A lysine on one strand of the target, a VOC domain-containing protein, stands out at this site: the starting nanobody both packs against it and hydrogen-bonds to it through the backbone of CDR3.

Target sequence: MIGYVMVGTNDIKQSLKLYDKILPFAGMKKIESTSDYVGYASIFSDDEKITFYITKPYNGKNATFGNGSMIAFLCQDKQSVDNFHRIGLENGAKDEGAPGFRPGYEDYFSYLRDFDGNKICAYYELSK

Starting nanobody: QVQLVESGGGSVQAGGSLRLSCAASGSISDFDVVAWFRQAPGKGREGVAVIYYGPLTYDAVKGRFTISQDNAKNTLYLQMNSLKPEDTAMYYCAAVKEVDLYSLLVKPGAYDYWGQGTQVTVSS

Predicted complex (target, then binder):
């Protein structure tokens, strides 16, 4: 199992403004914030376990995105996927794929790039 | 000073439906988070559904319960469909105006305002 995921940023204040507004649609809330990193947890969890971080890189160098890397956030319905994407675009994310179905998949997806080029997905599982 | 008052509880047979209402004495849109909790006899309060930017439901009631709010009426709703005997509990609405950084929304302690509760009893 994955314990947590981190994405790097060159401007944490700018990045958290985006993620603070989109991650609630995936049932996540900010629970920790410092000048160096921000941590998000599931609102359904009864512990303080952070599963997603936005961070300045540990080595002090510029953050870069990894080609082929993506973080997918699970939503409860198609409307949450739509809102995640729309609110993301309104708050400075770049469009990487409008909400919709994809050939060969039953699930409903949307794709964005954050300010640092990290690819993120919001999706809803129509089938269990 | 904000007051929350639940209504719509009662007895229903399994498979039935109920709609709970929570009337707020002030503007419900002023709250960062509004939620429904329930408490079965001998158990702690557990989260049922929450509005945090959008509506979200907990796993136990996912697909059966829907939370919504009507800002013009200052009312929070819980539509409960396909009711089961294990849904028998006292149901509470809860709210917080400004959610704290470390608050976990599943925990009753995250919420400053509470209603008195309304009883829901589901018979088999």
């Amino acid at each position: 199992m994955i314990g947590y995921v981190m994405v790097g940023t060159n401007d944490i204040k700018q990045s958290l403004k985006l993620y603070d507004k989109i991650l609630p649609f995936a049932g996540m809330k900010k629970i920790e914030s410092t000048s160096d990193y921000v941590g998000y947890a599931s609102i359904f969890s009864d512990d303080e376990k952070i599963t997603f971080y936005i961070t300045k890189p540990y080595n002090g160098k510029n953050a870069t995105f990894g080609n082929g890397s993506m973080i997918a956030f699970l939503c409860q319905d198609k409307q949450s996927v739509d809102n995640f994407h729309r609110i993301g675009l309104e708050n400075g994310a770049k469009d990487e794929g409008a909400p919709g179905f994809r050939p060969g998949y039953e699930d409903y997806f949307s794709y964005l790039r954050d300010f640092d080029g990290n690819k993120i997905c919001a999706y809803y599982e129509l089938s269990k | 000073q904000v007051q929350l008052v639940e209504s719509g509880g009662g007895s229903v047979q399994a498979g039935g439906s109920l709609r709970l209402s929570c009337a707020a004495s002030g503007s419900i849109s002023d709250f960062d988070v509004v939620a429904w909790f329930r408490q079965a006899p001998g158990k702690g309060r557990e989260g049922v559904a929450v509005i945090y930017y959008g509506p979200l439901t907990y796993d136990a009631v996912k697909g059966r319960f829907t939370i919504s709010q009507d800002n013009a009426k200052n009312t929070l709703y819980l539509q409960m469909n396909s009711l089961k005997p294990e849904d028998t509990a006292m149901y509470y609405c809860a709210a917080v105006k400004e959610v704290d950084l470390y608050s976990l929304l599943v925990k009753p302690g995250a919420y400053d305002y509470w209603g008195q509760g309304t009883q829901v009893t589901v018979s088999s």

Residues are numbered sequentially along each chain, without an antibody numbering scheme. The lysine is target Lys29. The binder's CDR3 follows its strand and reaches target Asp46 and Glu48, while CDR2 covers target Pro24, Phe25, Phe44 and Gln76. All structures and binding outcomes here are predictions, with no experimental measurements behind them. Each round starts from the best design so far and is compared with it.

## Round 1

What happens when the binder takes tyrosine 53 to histidine, leucine 101 to lysine, tyrosine 102 to glycine and serine 103 to alanine together?

Prediction: Binding is computed to be weaker, and the set is dropped. Binder Lys101 loses the leucine's packing along target Lys30 to Ser33 and brings a positive charge near Lys30. Binder Gly102 only grazes target Ile31, and His53 gives up target Lys21. Repulsion and lost packing are plausible causes, though no single mutation can be blamed.

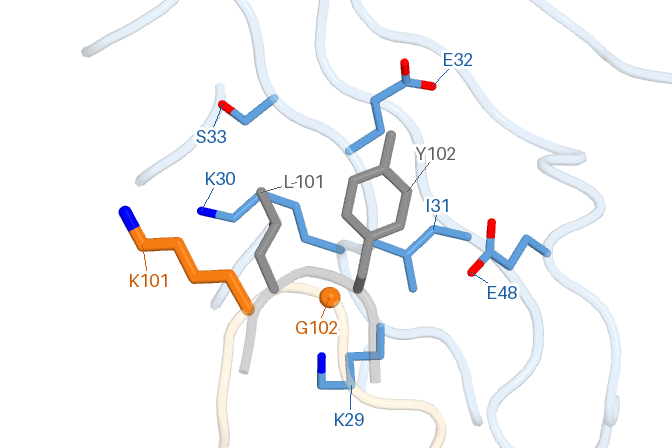
Leucine 101 to lysine and tyrosine 102 to glycine beside target Lys29 to Ser33, with old side chains gray, new ones orange and target residues blue. Here and below, any dashes link polar atoms that lie close in one sampled model; the text counts only contacts that most of the models share.

## Round 2

How does threonine 57 to proline, in CDR2, affect binding?

Prediction: The mutation is computed to be strongly unfavorable, so Thr57 stays. Its backbone hydrogen-bonds to target Gln76, whereas the proline variant cannot be placed reliably. Proline lacks an amide hydrogen and restricts the backbone, either of which could disrupt that bond.

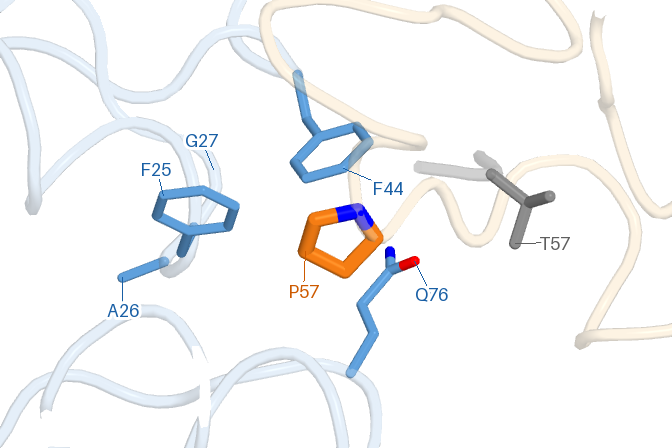
Threonine 57 to proline, laid onto the earlier design's pose, near target Phe44 and Gln76.

## Round 3

What follows from serine 103 to glycine, in CDR3?

Prediction: Predicted binding is much weaker, and Ser103 is retained. Its backbone hydrogen-bonds to target Lys29, but with glycine no dependable complex emerges. Glycine could in principle make the same bond, so the cost may lie in a more flexible loop.

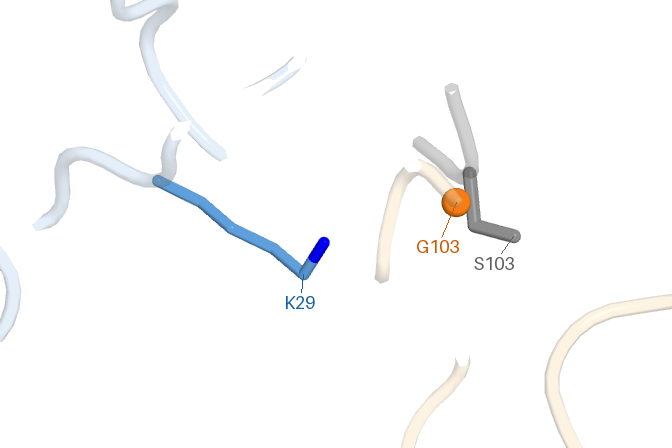
Serine 103 to glycine next to target Lys29.

## Round 4

Is valine 106 to alanine, further along CDR3, favorable or unfavorable?

Prediction: It is computed to be favorable, and Ala106 is carried forward. The valine rests against target Asp46. Alanine keeps that contact, adds target Phe44 and forms a backbone-to-backbone hydrogen bond with target Ile43, although binder Leu101 loses touch with target Glu32. A smaller side chain probably lets the main chains approach closely enough to pair.

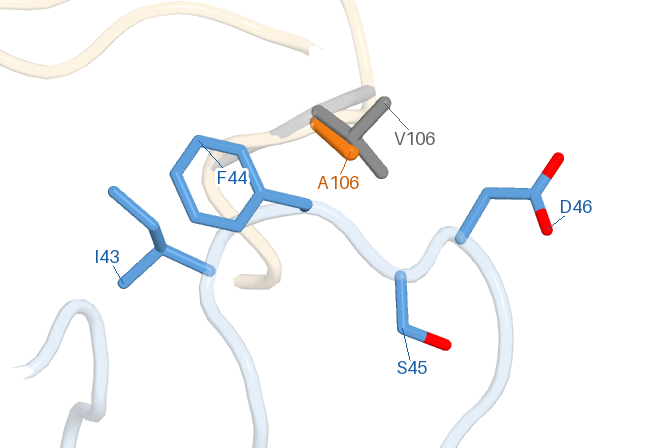
Valine 106 to alanine against target Ile43, Phe44, Ser45 and Asp46.

## Round 5

What does tyrosine 52 to leucine do in CDR2?

Prediction: It makes predicted binding much weaker and is set aside. Binder Tyr52 spans target Pro24, Lys29 and Ile43, while leucine reaches only Pro24. Being hydrophobic seems insufficient here, since bridging those residues may take a long, flat ring.

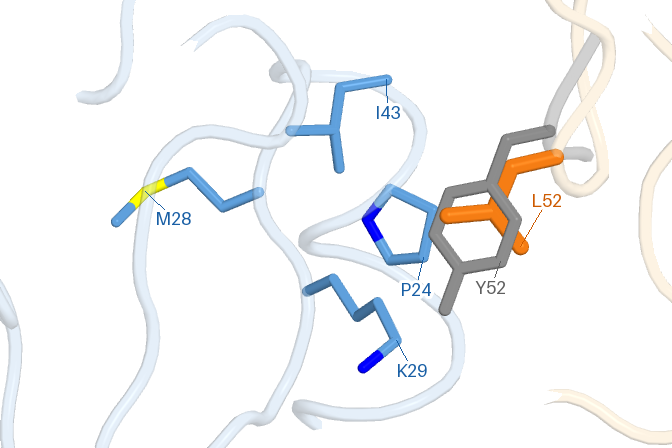
Tyrosine 52 to leucine among target Pro24, Met28, Lys29 and Ile43.

## Round 6

How does the design respond to alanine 106 to phenylalanine?

Prediction: This mutation is computed to be highly unfavorable, and alanine remains. Binder Ala106 lies close against target Ile43, Phe44 and Asp46, while the phenylalanine variant has no trustworthy placement. The ring is probably too bulky for a spot where the backbones meet.

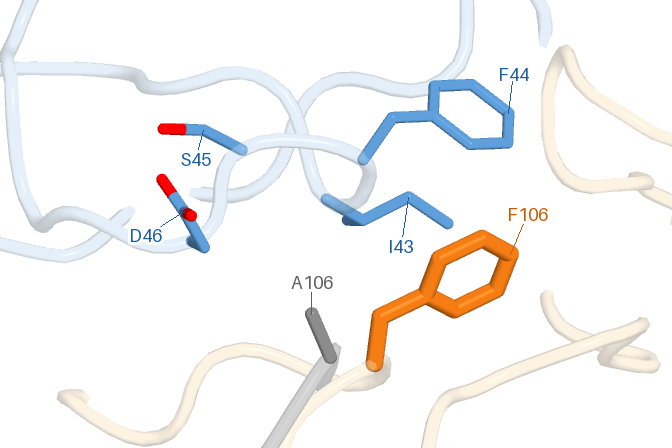
Alanine 106 to phenylalanine beside the target loop from Ile43 to Asp46.

## Round 7

Which way does tyrosine 58 to threonine, in CDR2, move binding?

Prediction: Predicted binding becomes far weaker, so Tyr58 is kept. Both side chains touch target Phe44, but other contacts shift. Binder Leu56 leaves target Ile43, and binder Leu104 and Ala106 stop packing against target Asp46. Binder Val50 gains target Phe44, and binder Lys107 bonds to the Asp46 backbone. These gains may not make up for losing ring-against-ring packing.

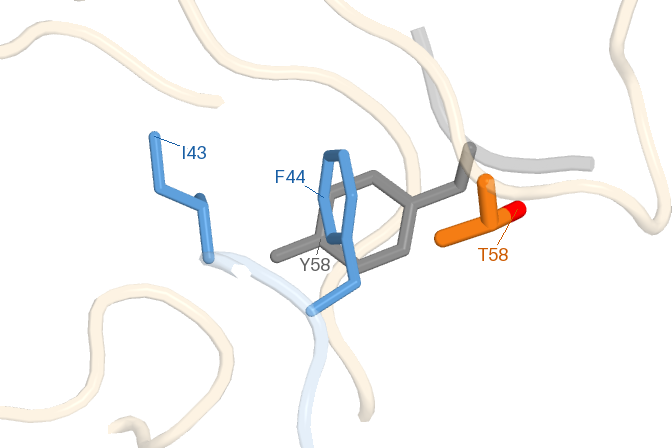
Tyrosine 58 to threonine near target Ile43 and Phe44.

## Round 8

What is the effect of glycine 54 to tyrosine, also in CDR2?

Prediction: Predicted binding is stronger, and Tyr54 joins Ala106 in the best design so far. Glycine hardly reaches target Phe25. Tyrosine packs against target Phe25, Asp77, Gln79 and Ser80, and hydrogen-bonds to Asp77 and the Ser80 backbone. A ring with a polar tip appears to suit this mixed surface, even though binder Tyr53 loses target Phe25 and binder Leu56 loses target Gly27 and Ile43.

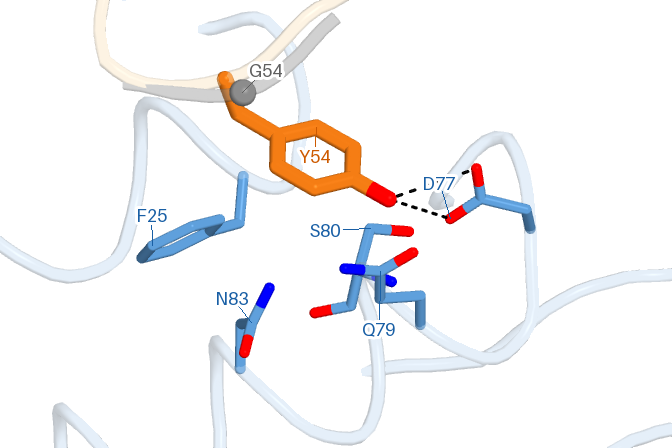
Glycine 54 to tyrosine with target Phe25, Asp77, Gln79 and Ser80.

## Round 9

Where does leucine 56 to isoleucine leave the design?

Prediction: The swap is computed to be very unfavorable and is not adopted. Binder Leu56 lies against target Phe44 and Gln76, and isoleucine trades Gln76 for target Ile43. Nearby, binder Tyr54 loses target Asp77 and Gln79, picking up target Pro24 and a bond to the Phe25 backbone instead. Branching next to the backbone may shift how CDR2 sits.

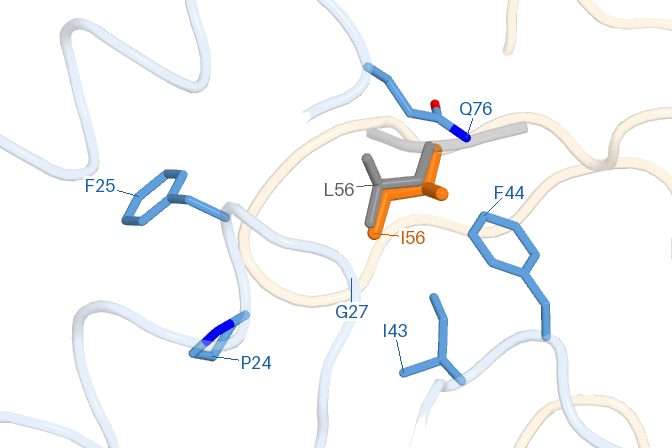
Leucine 56 to isoleucine among target Ile43, Phe44 and Gln76.

## Round 10

What comes of tyrosine 52 to serine?

Prediction: Much weaker binding is predicted, and Tyr52 stays. The tyrosine rests on target Pro24 and Lys29, whereas the serine variant settles into no reliable arrangement. As with leucine, the likely problem is the loss of the ring's reach and surface.

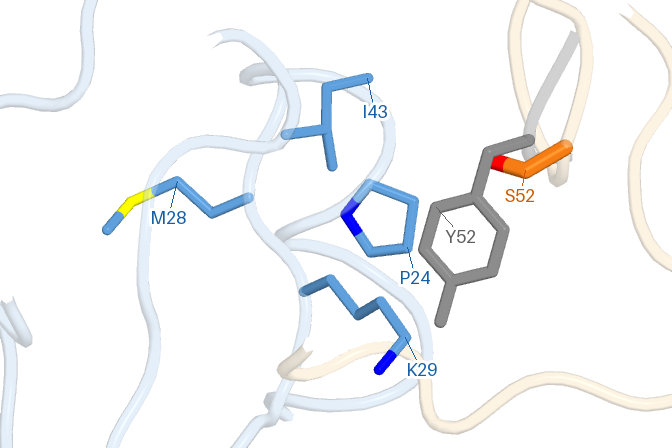
Tyrosine 52 to serine, superimposed on the earlier design's pose, near target Pro24, Lys29 and Ile43.

## Round 11

How do tyrosine 52 to phenylalanine, tyrosine 54 to glycine, tyrosine 58 to arginine and alanine 106 to leucine fare together?

Prediction: The combination is computed to be strongly unfavorable and is discarded. Its position on the target is too uncertain to read contacts from. It removes the binder rings that meet target Phe25 and Phe44 and enlarges position 106, all plausible costs given earlier rounds. The effect of binder Phe52 alone remains unknown.

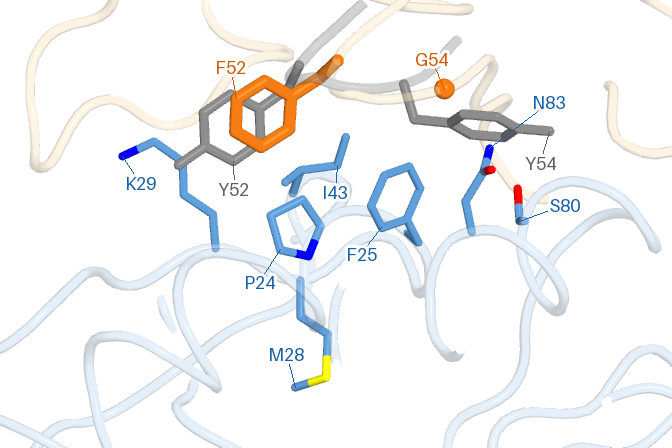
Tyrosine 52 to phenylalanine and tyrosine 54 to glycine with target Pro24, Phe25, Lys29 and Ser80.

## Round 12

What results from tyrosine 53 to phenylalanine, tyrosine 54 to threonine, leucine 56 to glutamine and threonine 57 to serine?

Prediction: Predicted binding is about the same, so the best design so far stands. Binder Thr54 keeps only target Phe25 from the tyrosine's contacts, while binder Phe53 adds Phe25. Binder Gln56 preserves the leucine's packing and hydrogen-bonds to the backbone of target Pro24 and Gly27. Binder Ser57 retains the backbone bond to target Gln76. Gains and losses may roughly cancel.

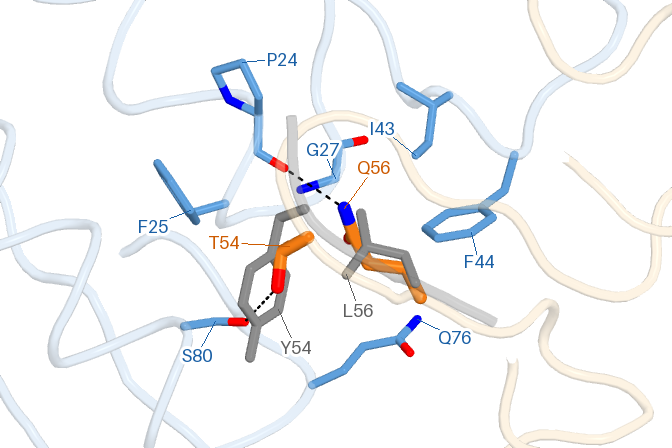
Leucine 56 to glutamine and tyrosine 54 to threonine near target Pro24, Phe25, Gly27 and Gln76.

## Round 13

How does leucine 56 to valine compare?

Prediction: Valine is computed to be highly unfavorable, and Leu56 remains. Leucine contacts target Phe44 and Gln76, but the valine variant finds no convincing fit. Like isoleucine, valine branches at its first side-chain carbon, which leucine and glutamine do not, so shape may matter more here than hydrophobicity.

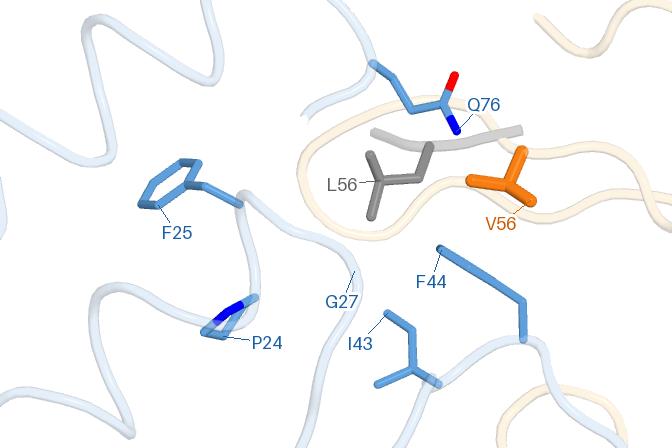
Leucine 56 to valine beside target Gly27, Phe44 and Gln76.

## Round 14

What does alanine 106 to glutamine bring?

Prediction: Predicted binding is far weaker, so alanine is kept. Binder Gln106 touches target Asp46 and hydrogen-bonds to its backbone, as binder Lys107 now does too. However, the main-chain bond to target Ile43 disappears, along with packing against target Phe44 and Ser45. The longer side chain probably holds the backbones apart.

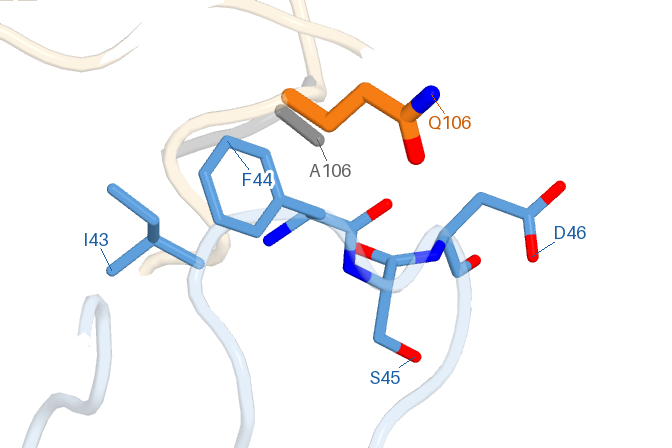
Alanine 106 to glutamine along target Ile43 to Asp46.

## Round 15

What is expected from leucine 56 to aspartate, threonine 57 to valine, leucine 101 to isoleucine and tyrosine 102 to phenylalanine?

Prediction: Together they are computed to be very unfavorable, and the set is rejected. The original residues contact target Phe44, Gln76 and the Lys29 strand, while the variant yields no reliable complex. Placing a charged aspartate against Phe44 could be costly, but the contacts cannot identify the cause.

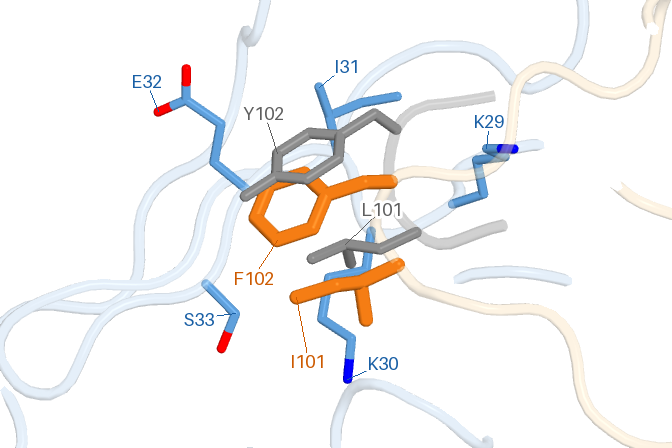
Leucine 101 to isoleucine and tyrosine 102 to phenylalanine by target Lys29 to Ser33.

## Round 16

How does binding respond to valine 34 to leucine, leucine 101 to isoleucine, tyrosine 102 to asparagine and leucine 104 to tryptophan?

Prediction: Stronger binding is predicted, and all four mutations are carried forward. Binder Trp104 keeps target Ile31 and Glu48, exchanging target Asp46 and Asp47 for Ala41, Lys49 and Ile50. Binder Lys107 gains a salt bridge with Glu48. Binder Ile101 holds the backbone bond to target Lys29 and adds target Glu32, binder Asn102 only brushes that strand, and Leu34 in CDR1 makes no steady contact. The broad tryptophan ring may suit this more hydrophobic patch, though its contribution is not isolated.

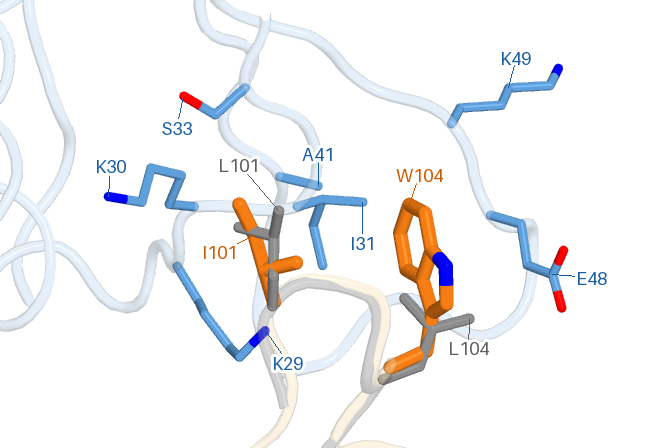
Leucine 104 to tryptophan and leucine 101 to isoleucine with target Lys29, Ile31, Ala41 and Glu48.

## Round 17

What happens with tyrosine 54 to glycine, serine 103 to aspartate, tryptophan 104 to aspartate and lysine 107 to aspartate?

Prediction: The set is computed to be strongly unfavorable and goes no further. No credible bound arrangement is found. The mutations strip away the binder rings that meet target Phe25 and Ile31 and remove the salt-bridge partner of target Glu48. The added negative charges may also repel that acidic target loop.

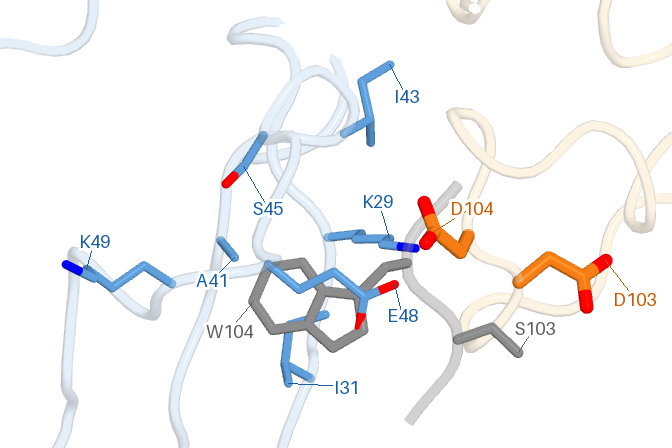
Tryptophan 104 to aspartate and serine 103 to aspartate near target Lys29, Ile31 and Glu48.

## Round 18

What do tyrosine 52 to histidine, leucine 56 to isoleucine, isoleucine 101 to valine and serine 103 to arginine do in combination?

Prediction: Predicted binding is much weaker, and none is kept. The replaced residues contact target Pro24, Phe44, Gln76 and the Lys29 strand, and the variant's placement is uncertain. Binder Ile56 is unfavorable alone in round 9 and may contribute, but the other mutations cannot be judged separately.

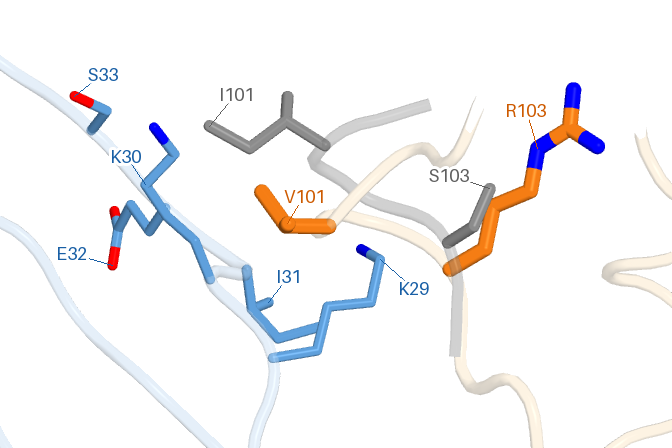
Isoleucine 101 to valine and serine 103 to arginine, laid onto the earlier design's pose, beside target Lys29 to Ser33.

## What the predictions favor

The best design overall comes from round 16 and carries Leu34, Tyr54, Ile101, Asn102, Trp104 and Ala106. Its predicted binding is much stronger than that of the starting nanobody, and its interface is modelled with confidence.

Final nanobody: QVQLVESGGGSVQAGGSLRLSCAASGSISDFDVLAWFRQAPGKGREGVAVIYYYPLTYDAVKGRFTISQDNAKNTLYLQMNSLKPEDTAMYYCAAVKEVDINSWLAKPGAYDYWGQGTQVTVSS

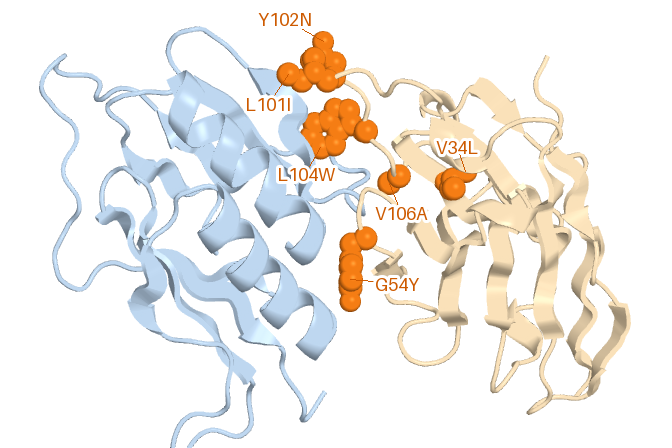
The whole final complex, with the target pale blue, the binder pale orange and side chains that differ from the start as orange spheres.

In the binder's CDR2, the predictions favor aromatic rings: Tyr52 across target Pro24, Lys29 and Ile43, Tyr58 on target Phe44, and Tyr54 reaching from target Phe25 to Asp77 and Ser80. Binder position 56 suits leucine, and position 57 a residue whose backbone can bond to target Gln76. A combination including binder Thr54, Gln56 and Ser57 does about as well.

In CDR3, they favor backbone hydrogen bonds from binder positions 100, 101 and 103 to target Lys29, with a hydrophobic side chain at 101 and serine at 103. Small Ala106 suits the close backbone pairing with target Ile43. Binder Trp104 against target Ile31 and Ile50, and binder Lys107 opposite target Glu48, belong to the favored design, though neither is tested alone.

The predictions argue against leucine or serine at binder position 52, isoleucine or valine at 56, proline at 57, threonine at 58, glycine at 103 and bulk at 106. More tentatively, since the evidence comes from combined mutations, they discourage positive charge beside target Lys30 and negative charge facing target Glu48.